# Reshaping a nanobody against an anti-anti-sigma factor

The target was an anti-anti-sigma factor from Gammaproteobacteria, or possibly one domain of it. The site comprised helical stretches carrying S56, L59 and M63, and N87, I88, V91 and A92, with neighboring loop residues such as D55 and F94.

Target sequence: MSVSHEYDKERDCLTLRLEDGFDFSIHRAFRDAYARQDFEPRSYVVDTGSTERIDSSALGMLMLLCERARAHQASIHLVNCSPALRNILRVAGFEKQITIN

The binder was a 121-residue nanobody, numbered here sequentially rather than by an antibody scheme.

Starting design: QVQLQESGGGLVQPGGSLRLSCAASGRIFNILNMSWFRQAPGKEREFVATAIGDGSITFYADSVQGRFTVSRDNAKNTVYLQMNSLKPEDTAVYYCAIVNLDISGKPPSYWGQGTQVTVSS

The predicted pose of the binder on its target:
């Protein structure tokens, strides 16, 4: 599975784990993991799996997740973010929207 | 190698408008995003706006939301920043930045030299 997810009821946290690159090929799986109507978690964790493969669709997916999180005041955290991916996200302006580490 | 050239800066009165342009040239394969940052004297560089992919997805810093519009023309590898209702607080050097996937799939970033915008009566 290109994206797996896990919901922690005690922390009200939805974790998305990327199993392969962060690009257009996972866009449906990524959106489906959080778009279920049953979820409005307090926080989202995106585990990038140290991938360096990314395209413009991935940046769009992150922005859409940011907009969803903002709508119900949830935080977003990226973990296992490679230096290359962090630089891409900084240049695209995501550091003010997402906690990266 | 990619080179970025900003233009369109200048002196403008409060409430006025300016349009910045930034053209990318060189070894271009796939520009993921085209962004604007700014740096005012004595302050850290801050994010302003970005246009992702074909330009249909954009977002802005809170301080410029509703006043600035970013757009990109991918046929020309050019990003624009339309700045309306300018305030003295918008005075800064404006930089464009891109992420360009190279032929190896690594995503190097590039920054322009900046263009000065001064909002003053």
């Amino acid at each position: 599975m290109s994206v797996s997810h896990e919901y922690d009821k005690e922390r009200d946290c939805l974790t998305l784990r990327l199993e392969d690159g962060f690009d257009f090929s996972i866009h449906r799986a990524f959106r489906d993991a959080y778009a279920r109507q049953d979820f409005e978690p307090r926080s989202y964790v995106v585990d990038t799996g140290s991938t360096e493969r990314i395209d413009s669709s991935a940046l769009g997916m992150l922005m859409l997740l940011c907009e969803r999180a903002r709508a119900h005041q949830a935080s977003i955290h990226l973990v296992n973010c490679s230096p290359a991916l962090r630089n891409i996200l900084r240049v695209a302006g995501f550091e003010k929207q997402i906690t990266i580490n | 190698q990619v080179q970025l050239q900003e233009s369109g800066g200048g002196l403008v009165q409060p409430g006025g408008s300016l349009r910045l342009s930034c053209a990318a040239s060189g070894r271009i394969f796939n520009i993921l995003n085209m962004s604007w940052f700014r740096q005012a004297p004595g302050k850290e560089r801050e994010f302003v706006a970005t246009a992702i992919g074909d330009g249909s997805i954009t977002f802005y810093a809170d301080s410029v939301q509703g006043r600035f519009t970013v757009s990109r023309d991918n046929a020309k590898n050019t990003v624009y920043l339309q700045m309306n209702s300018l305030k003295p607080e918008d005075t800064a050097v404006y930089y464009c930045a891109i992420v360009n996937l190279d032929i190896s799939g690594k995503p190097p970033s590039y920054w322009g030299q900046g263009t000065q915008v001064t909002v003053s009566s």

Every structure and binding verdict here came from computation, not experiment. At each step a script mutated the running best, initially the starting design.

## 1. S35T

When S35T was modeled, the complex was destabilized. The binder's S35, in CDR1, had hydrogen-bonded to the backbone of target V91. Threonine keeps the hydroxyl and adds a methyl, but the variant could not be placed reliably, leaving the cause unclear. S35 stayed.

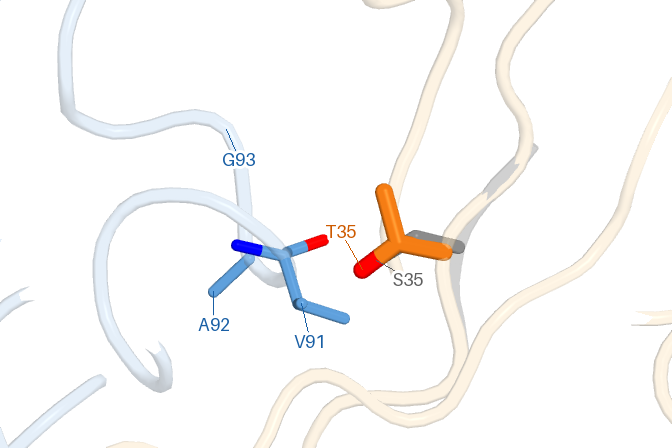
S35T overlaid on the earlier pose near target V91, A92 and G93, with the old side chain gray, the new orange and target residues blue. Dashes in these pictures mark polar contacts in a single prediction; only those that persist from model to model count as bonds in the text.

## 2. T50V and F59Y

The T50V/F59Y variant looked like a worse predicted binder than the running best. In CDR2, T50 had rested against target A92, and F59 against target M63, G93, F94 and Q97. One mutation removed a hydroxyl and the other added one, but with no dependable pose, neither could be singled out. Both were dropped.

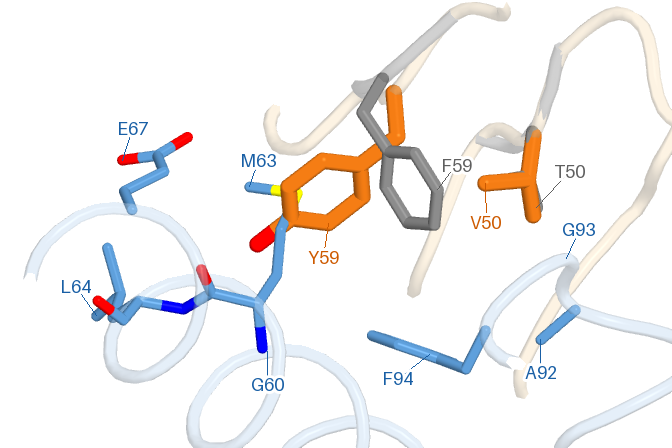
T50V and F59Y overlaid on the earlier pose near target M63, A92, G93 and F94.

## 3. T58S

T58S gave a worse binder in the prediction. The binder's T58, in CDR2, had only grazed target M63, and the variant's placement was uncertain, so contacts did not explain the loss. Threonine was retained.

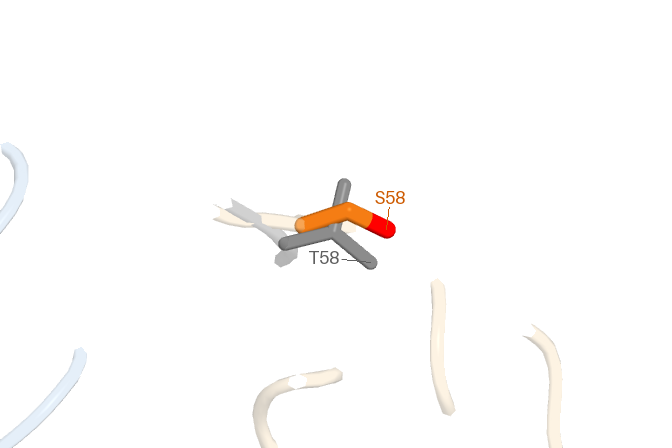
T58S overlaid on the earlier pose, with no target residue close enough to draw.

## 4. L32M and N33V

Carrying L32M and N33V, the binder was predicted to bind far better than the running best. In CDR1, L32 had touched target D55 and S56; methionine kept these and also reached target L59 and I88. N33 had lain against target L59 and A92, whereas valine met V91 and A92.

A flexible nonpolar chain and the removal of a polar amide both plausibly suited this greasy surface, though the credit could not be divided. The pair was carried forward.

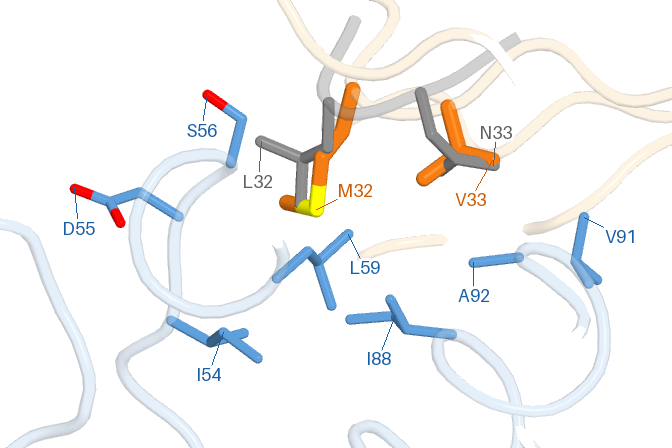
L32M and N33V near target D55, S56, L59, I88, V91 and A92.

## 5. F59M

With F59M, the expected result was an improvement in binding. In the running best, the binder's F59 touched target F94 and Q97. Methionine kept F94 and exchanged the polar Q97 for M63, perhaps because a flexible chain settled between nonpolar neighbors more easily than a rigid ring. M59 joined the running best.

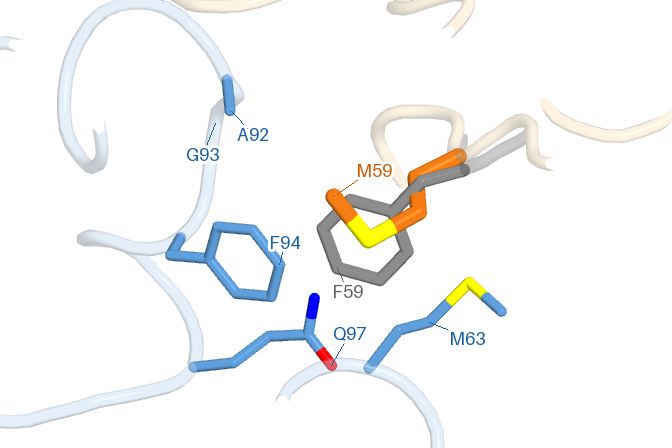
F59M near target M63, F94 and Q97.

## 6. S35G

Against the target, the modeled S35G form performed far worse than the running best. Serine had both nestled against target V91 and hydrogen-bonded to its backbone; glycine made no lasting contact. The binder's M32 also lost target S56 and L59, suggesting that the serine helped seat CDR1 as a whole. S35 stayed.

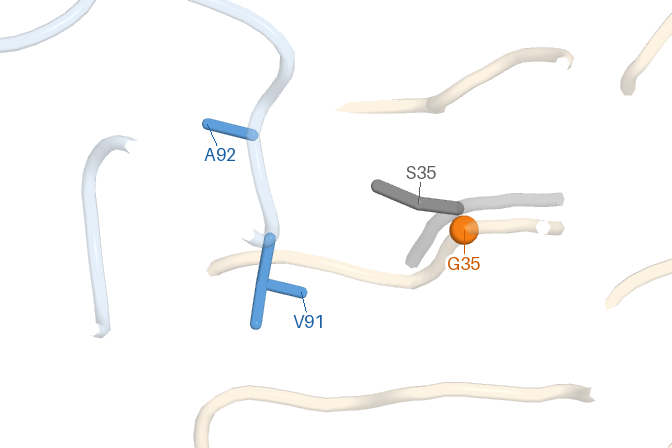
S35G near target V91 and A92.

## 7. M32W

When M32W was modeled, the complex was weakened. The binder's M32 had been touching target D55, S56 and L59, while tryptophan met I54, D55 and I88. The binder's I52 also lost target S56. The bulky ring probably could not follow methionine's path along the helix, and M32 was kept.

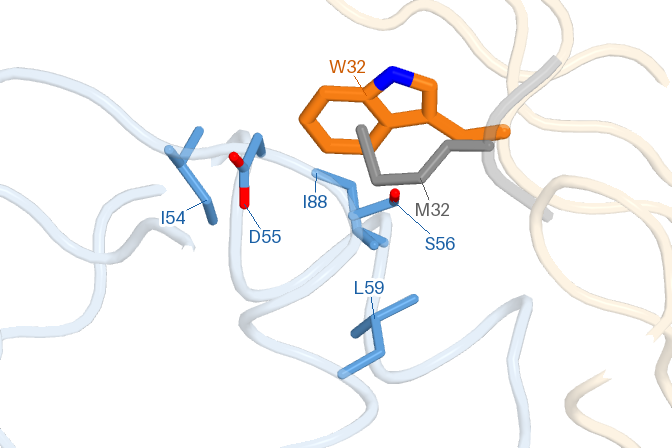
M32W near target I54, D55, S56, L59 and I88.

## 8. P107L

The P107L variant looked, computationally, like a better binder than the running best. Proline and leucine at this CDR3 position both leaned on target I88, so no new partner explained the gain. Leucine may have covered that nonpolar side chain more fully or relaxed the loop. It was carried forward.

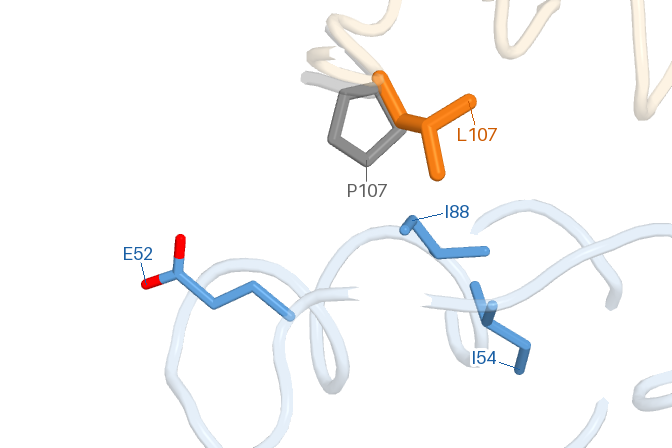
P107L near target E52, I54 and I88.

## 9. S35T and S109Y

S35T with S109Y made a far worse predicted binder. T35 preserved serine's contact and backbone hydrogen bond with target V91. In CDR3, Y109 preserved serine's hydrogen bond to target N87 and also pressed against N87 and V91.

Elsewhere, however, binder V33 lost target V91, and framework F47 lost target A92. The added bulk may have nudged the binder off these residues. S35T had already fared poorly alone, so tyrosine's share was unknown. Both serines stayed.

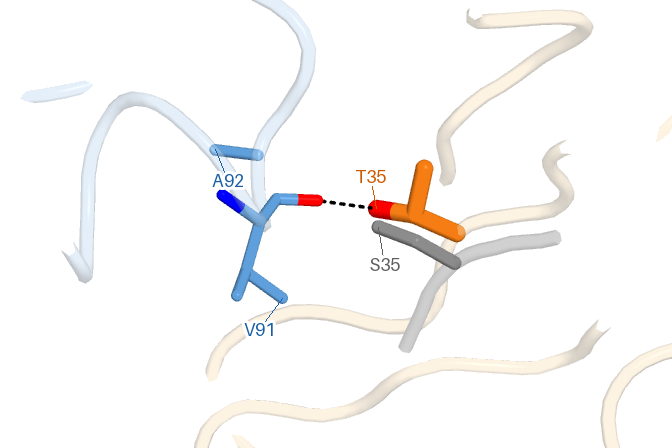
The S35T mutation of this pair near target V91 and A92.

## 10. L107N

Carrying L107N, the binder was expected to bind less well than the running best. Asparagine still touched target I88, as leucine had, but binder F47 lost target A92. A polar amide was probably a poorer partner for isoleucine than a similarly sized hydrocarbon. L107 remained.

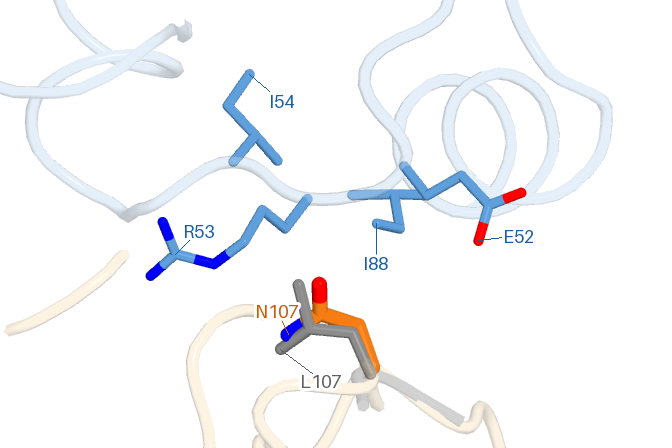
L107N near target E52, R53, I54 and I88.

## 11. G53P

With G53P, the predicted result was a large loss of binding. The binder's G53, in CDR2, had just brushed target S56, and the variant found no convincing pose. Proline may have forbidden a backbone shape that glycine allowed. It was dropped.

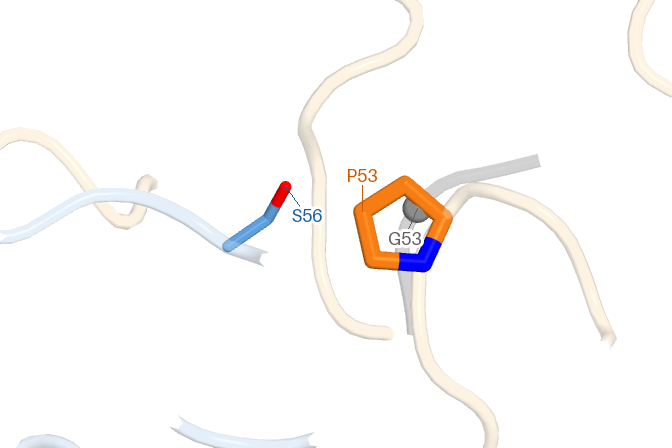
G53P near target S56.

## 12. G53L

The G53L form performed worse than the running best in the model. Leucine made real contact with target S56, which glycine had only skimmed, but the neighboring binder I52 lost that same residue. A side chain here seemed to displace a useful contact or disturb the loop, and glycine stayed.

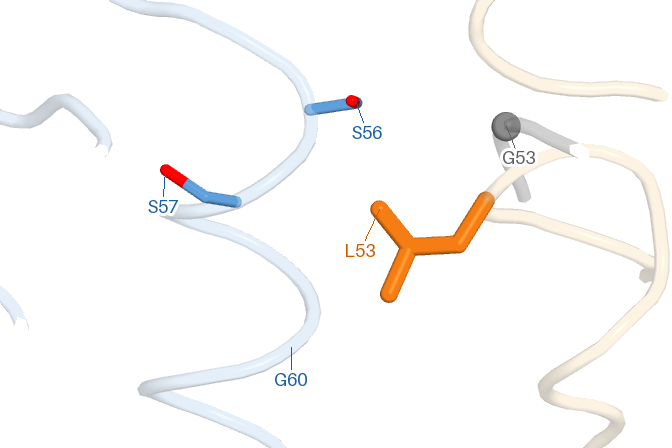
G53L near target S56, S57 and G60.

## 13. I52M

When I52M was modeled, the complex was strongly destabilized. The binder's I52, in CDR2, had sat against target S56 and L59; the methionine variant had no trustworthy placement. Both side chains are nonpolar, so isoleucine's compact, branched shape probably mattered. I52 was retained.

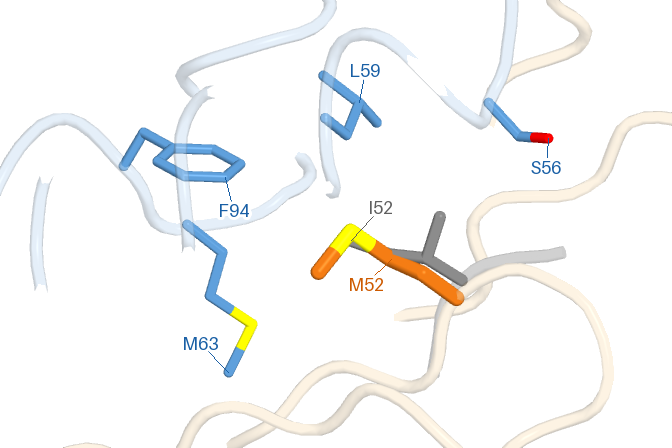
I52M near target S56, L59, M63 and F94.

## 14. G53M and S109G

The G53M/S109G variant looked like a far worse predicted binder than the running best. M53, like glycine, scarcely reached target S56, while G109 gave up serine's hydrogen bond to target N87. Binder I52 again lost target S56, echoing G53L, and binder M32 lost target L59. Either mutation could have contributed, and neither was kept.

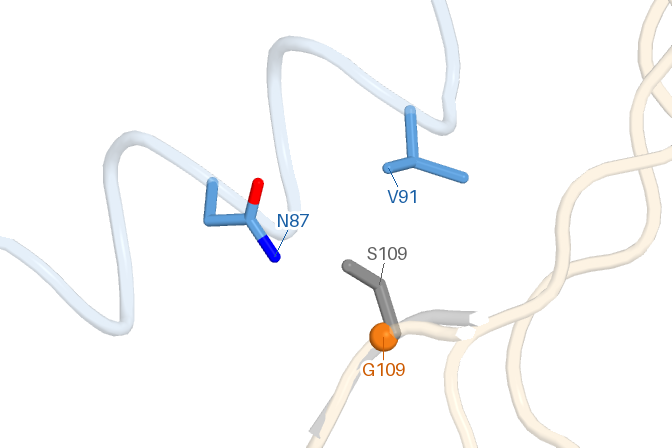
The S109G mutation of this pair near target N87 and V91.

## 15. A97M

A97M gave a far worse binder by prediction. The binder's A97, at the base of CDR3, had made only glancing contact with target V91. The variant could not be positioned with confidence, so crowding by the longer side chain was only a guess. Alanine stayed.

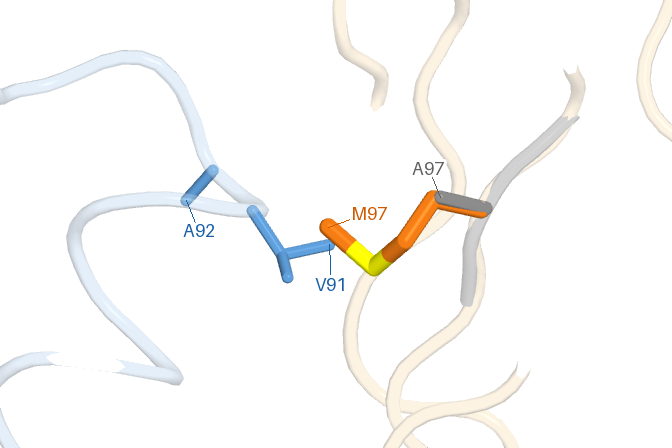
A97M overlaid on the earlier pose near target V91 and A92.

## 16. V33A

Carrying V33A, the binder was predicted to bind far worse than the running best. Its V33 had fitted against target V91 and A92, and the alanine variant had no reliable pose. Trimming valine's methyl groups probably left a gap in the nonpolar interface. V33 was kept.

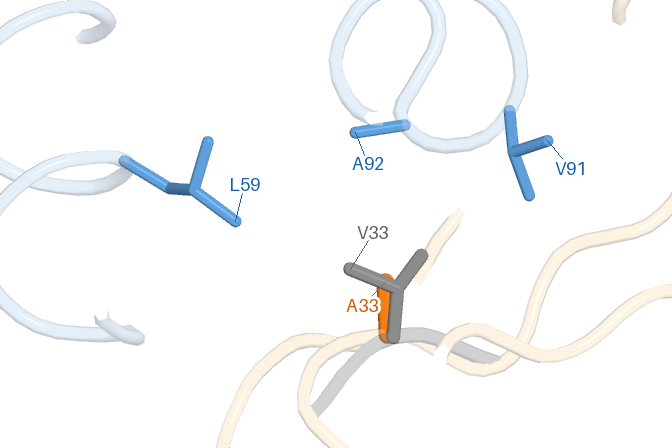
V33A overlaid on the earlier pose near target L59, V91 and A92.

## What the target favored

The best design came from step 8 and carried L32M, N33V, F59M and P107L. Its interface was modeled with confidence, and it was predicted to bind far better than the start.

Final design: QVQLQESGGGLVQPGGSLRLSCAASGRIFNIMVMSWFRQAPGKEREFVATAIGDGSITMYADSVQGRFTVSRDNAKNTVYLQMNSLKPEDTAVYYCAIVNLDISGKLPSYWGQGTQVTVSS

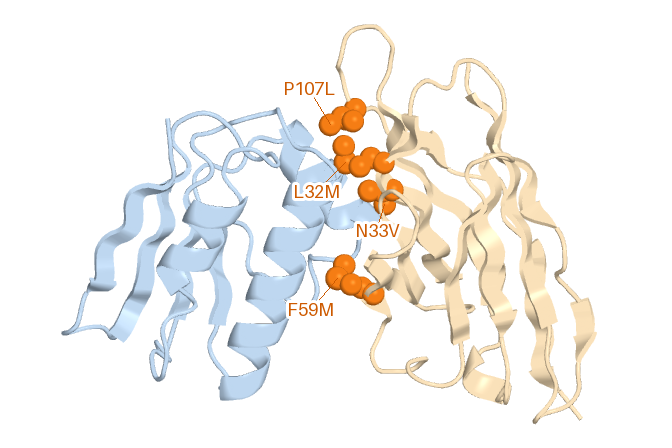
The final complex, with the target pale blue, the binder pale orange and side chains differing from the start as orange spheres.

The predictions favored closely fitted nonpolar side chains. On the binder, that meant flexible methionine at 32 and branched isoleucine at 52 against target S56 and L59, valine at 33 against target V91 and A92, methionine at 59 against target M63 and F94, and leucine at 107 against target I88. Binder F37, F47, I57 and V99 added nonpolar contacts but were never varied.

The preferred polar anchors were small: binder S35 bonding to the backbone of target V91 and, less certainly, binder S109 bonding to target N87. Binder D62 formed a salt bridge with target R70, while binder R45 sat near the like-charged target R90; neither was tested.

The predictions argued against extra bulk at binder positions 32, 35 and 97, against replacing its G53, I52 or T58, against shrinking its V33 or S35, and against a polar amide at 107. Above all, they favored mutations that improved the nonpolar fit without costing neighboring residues their contacts.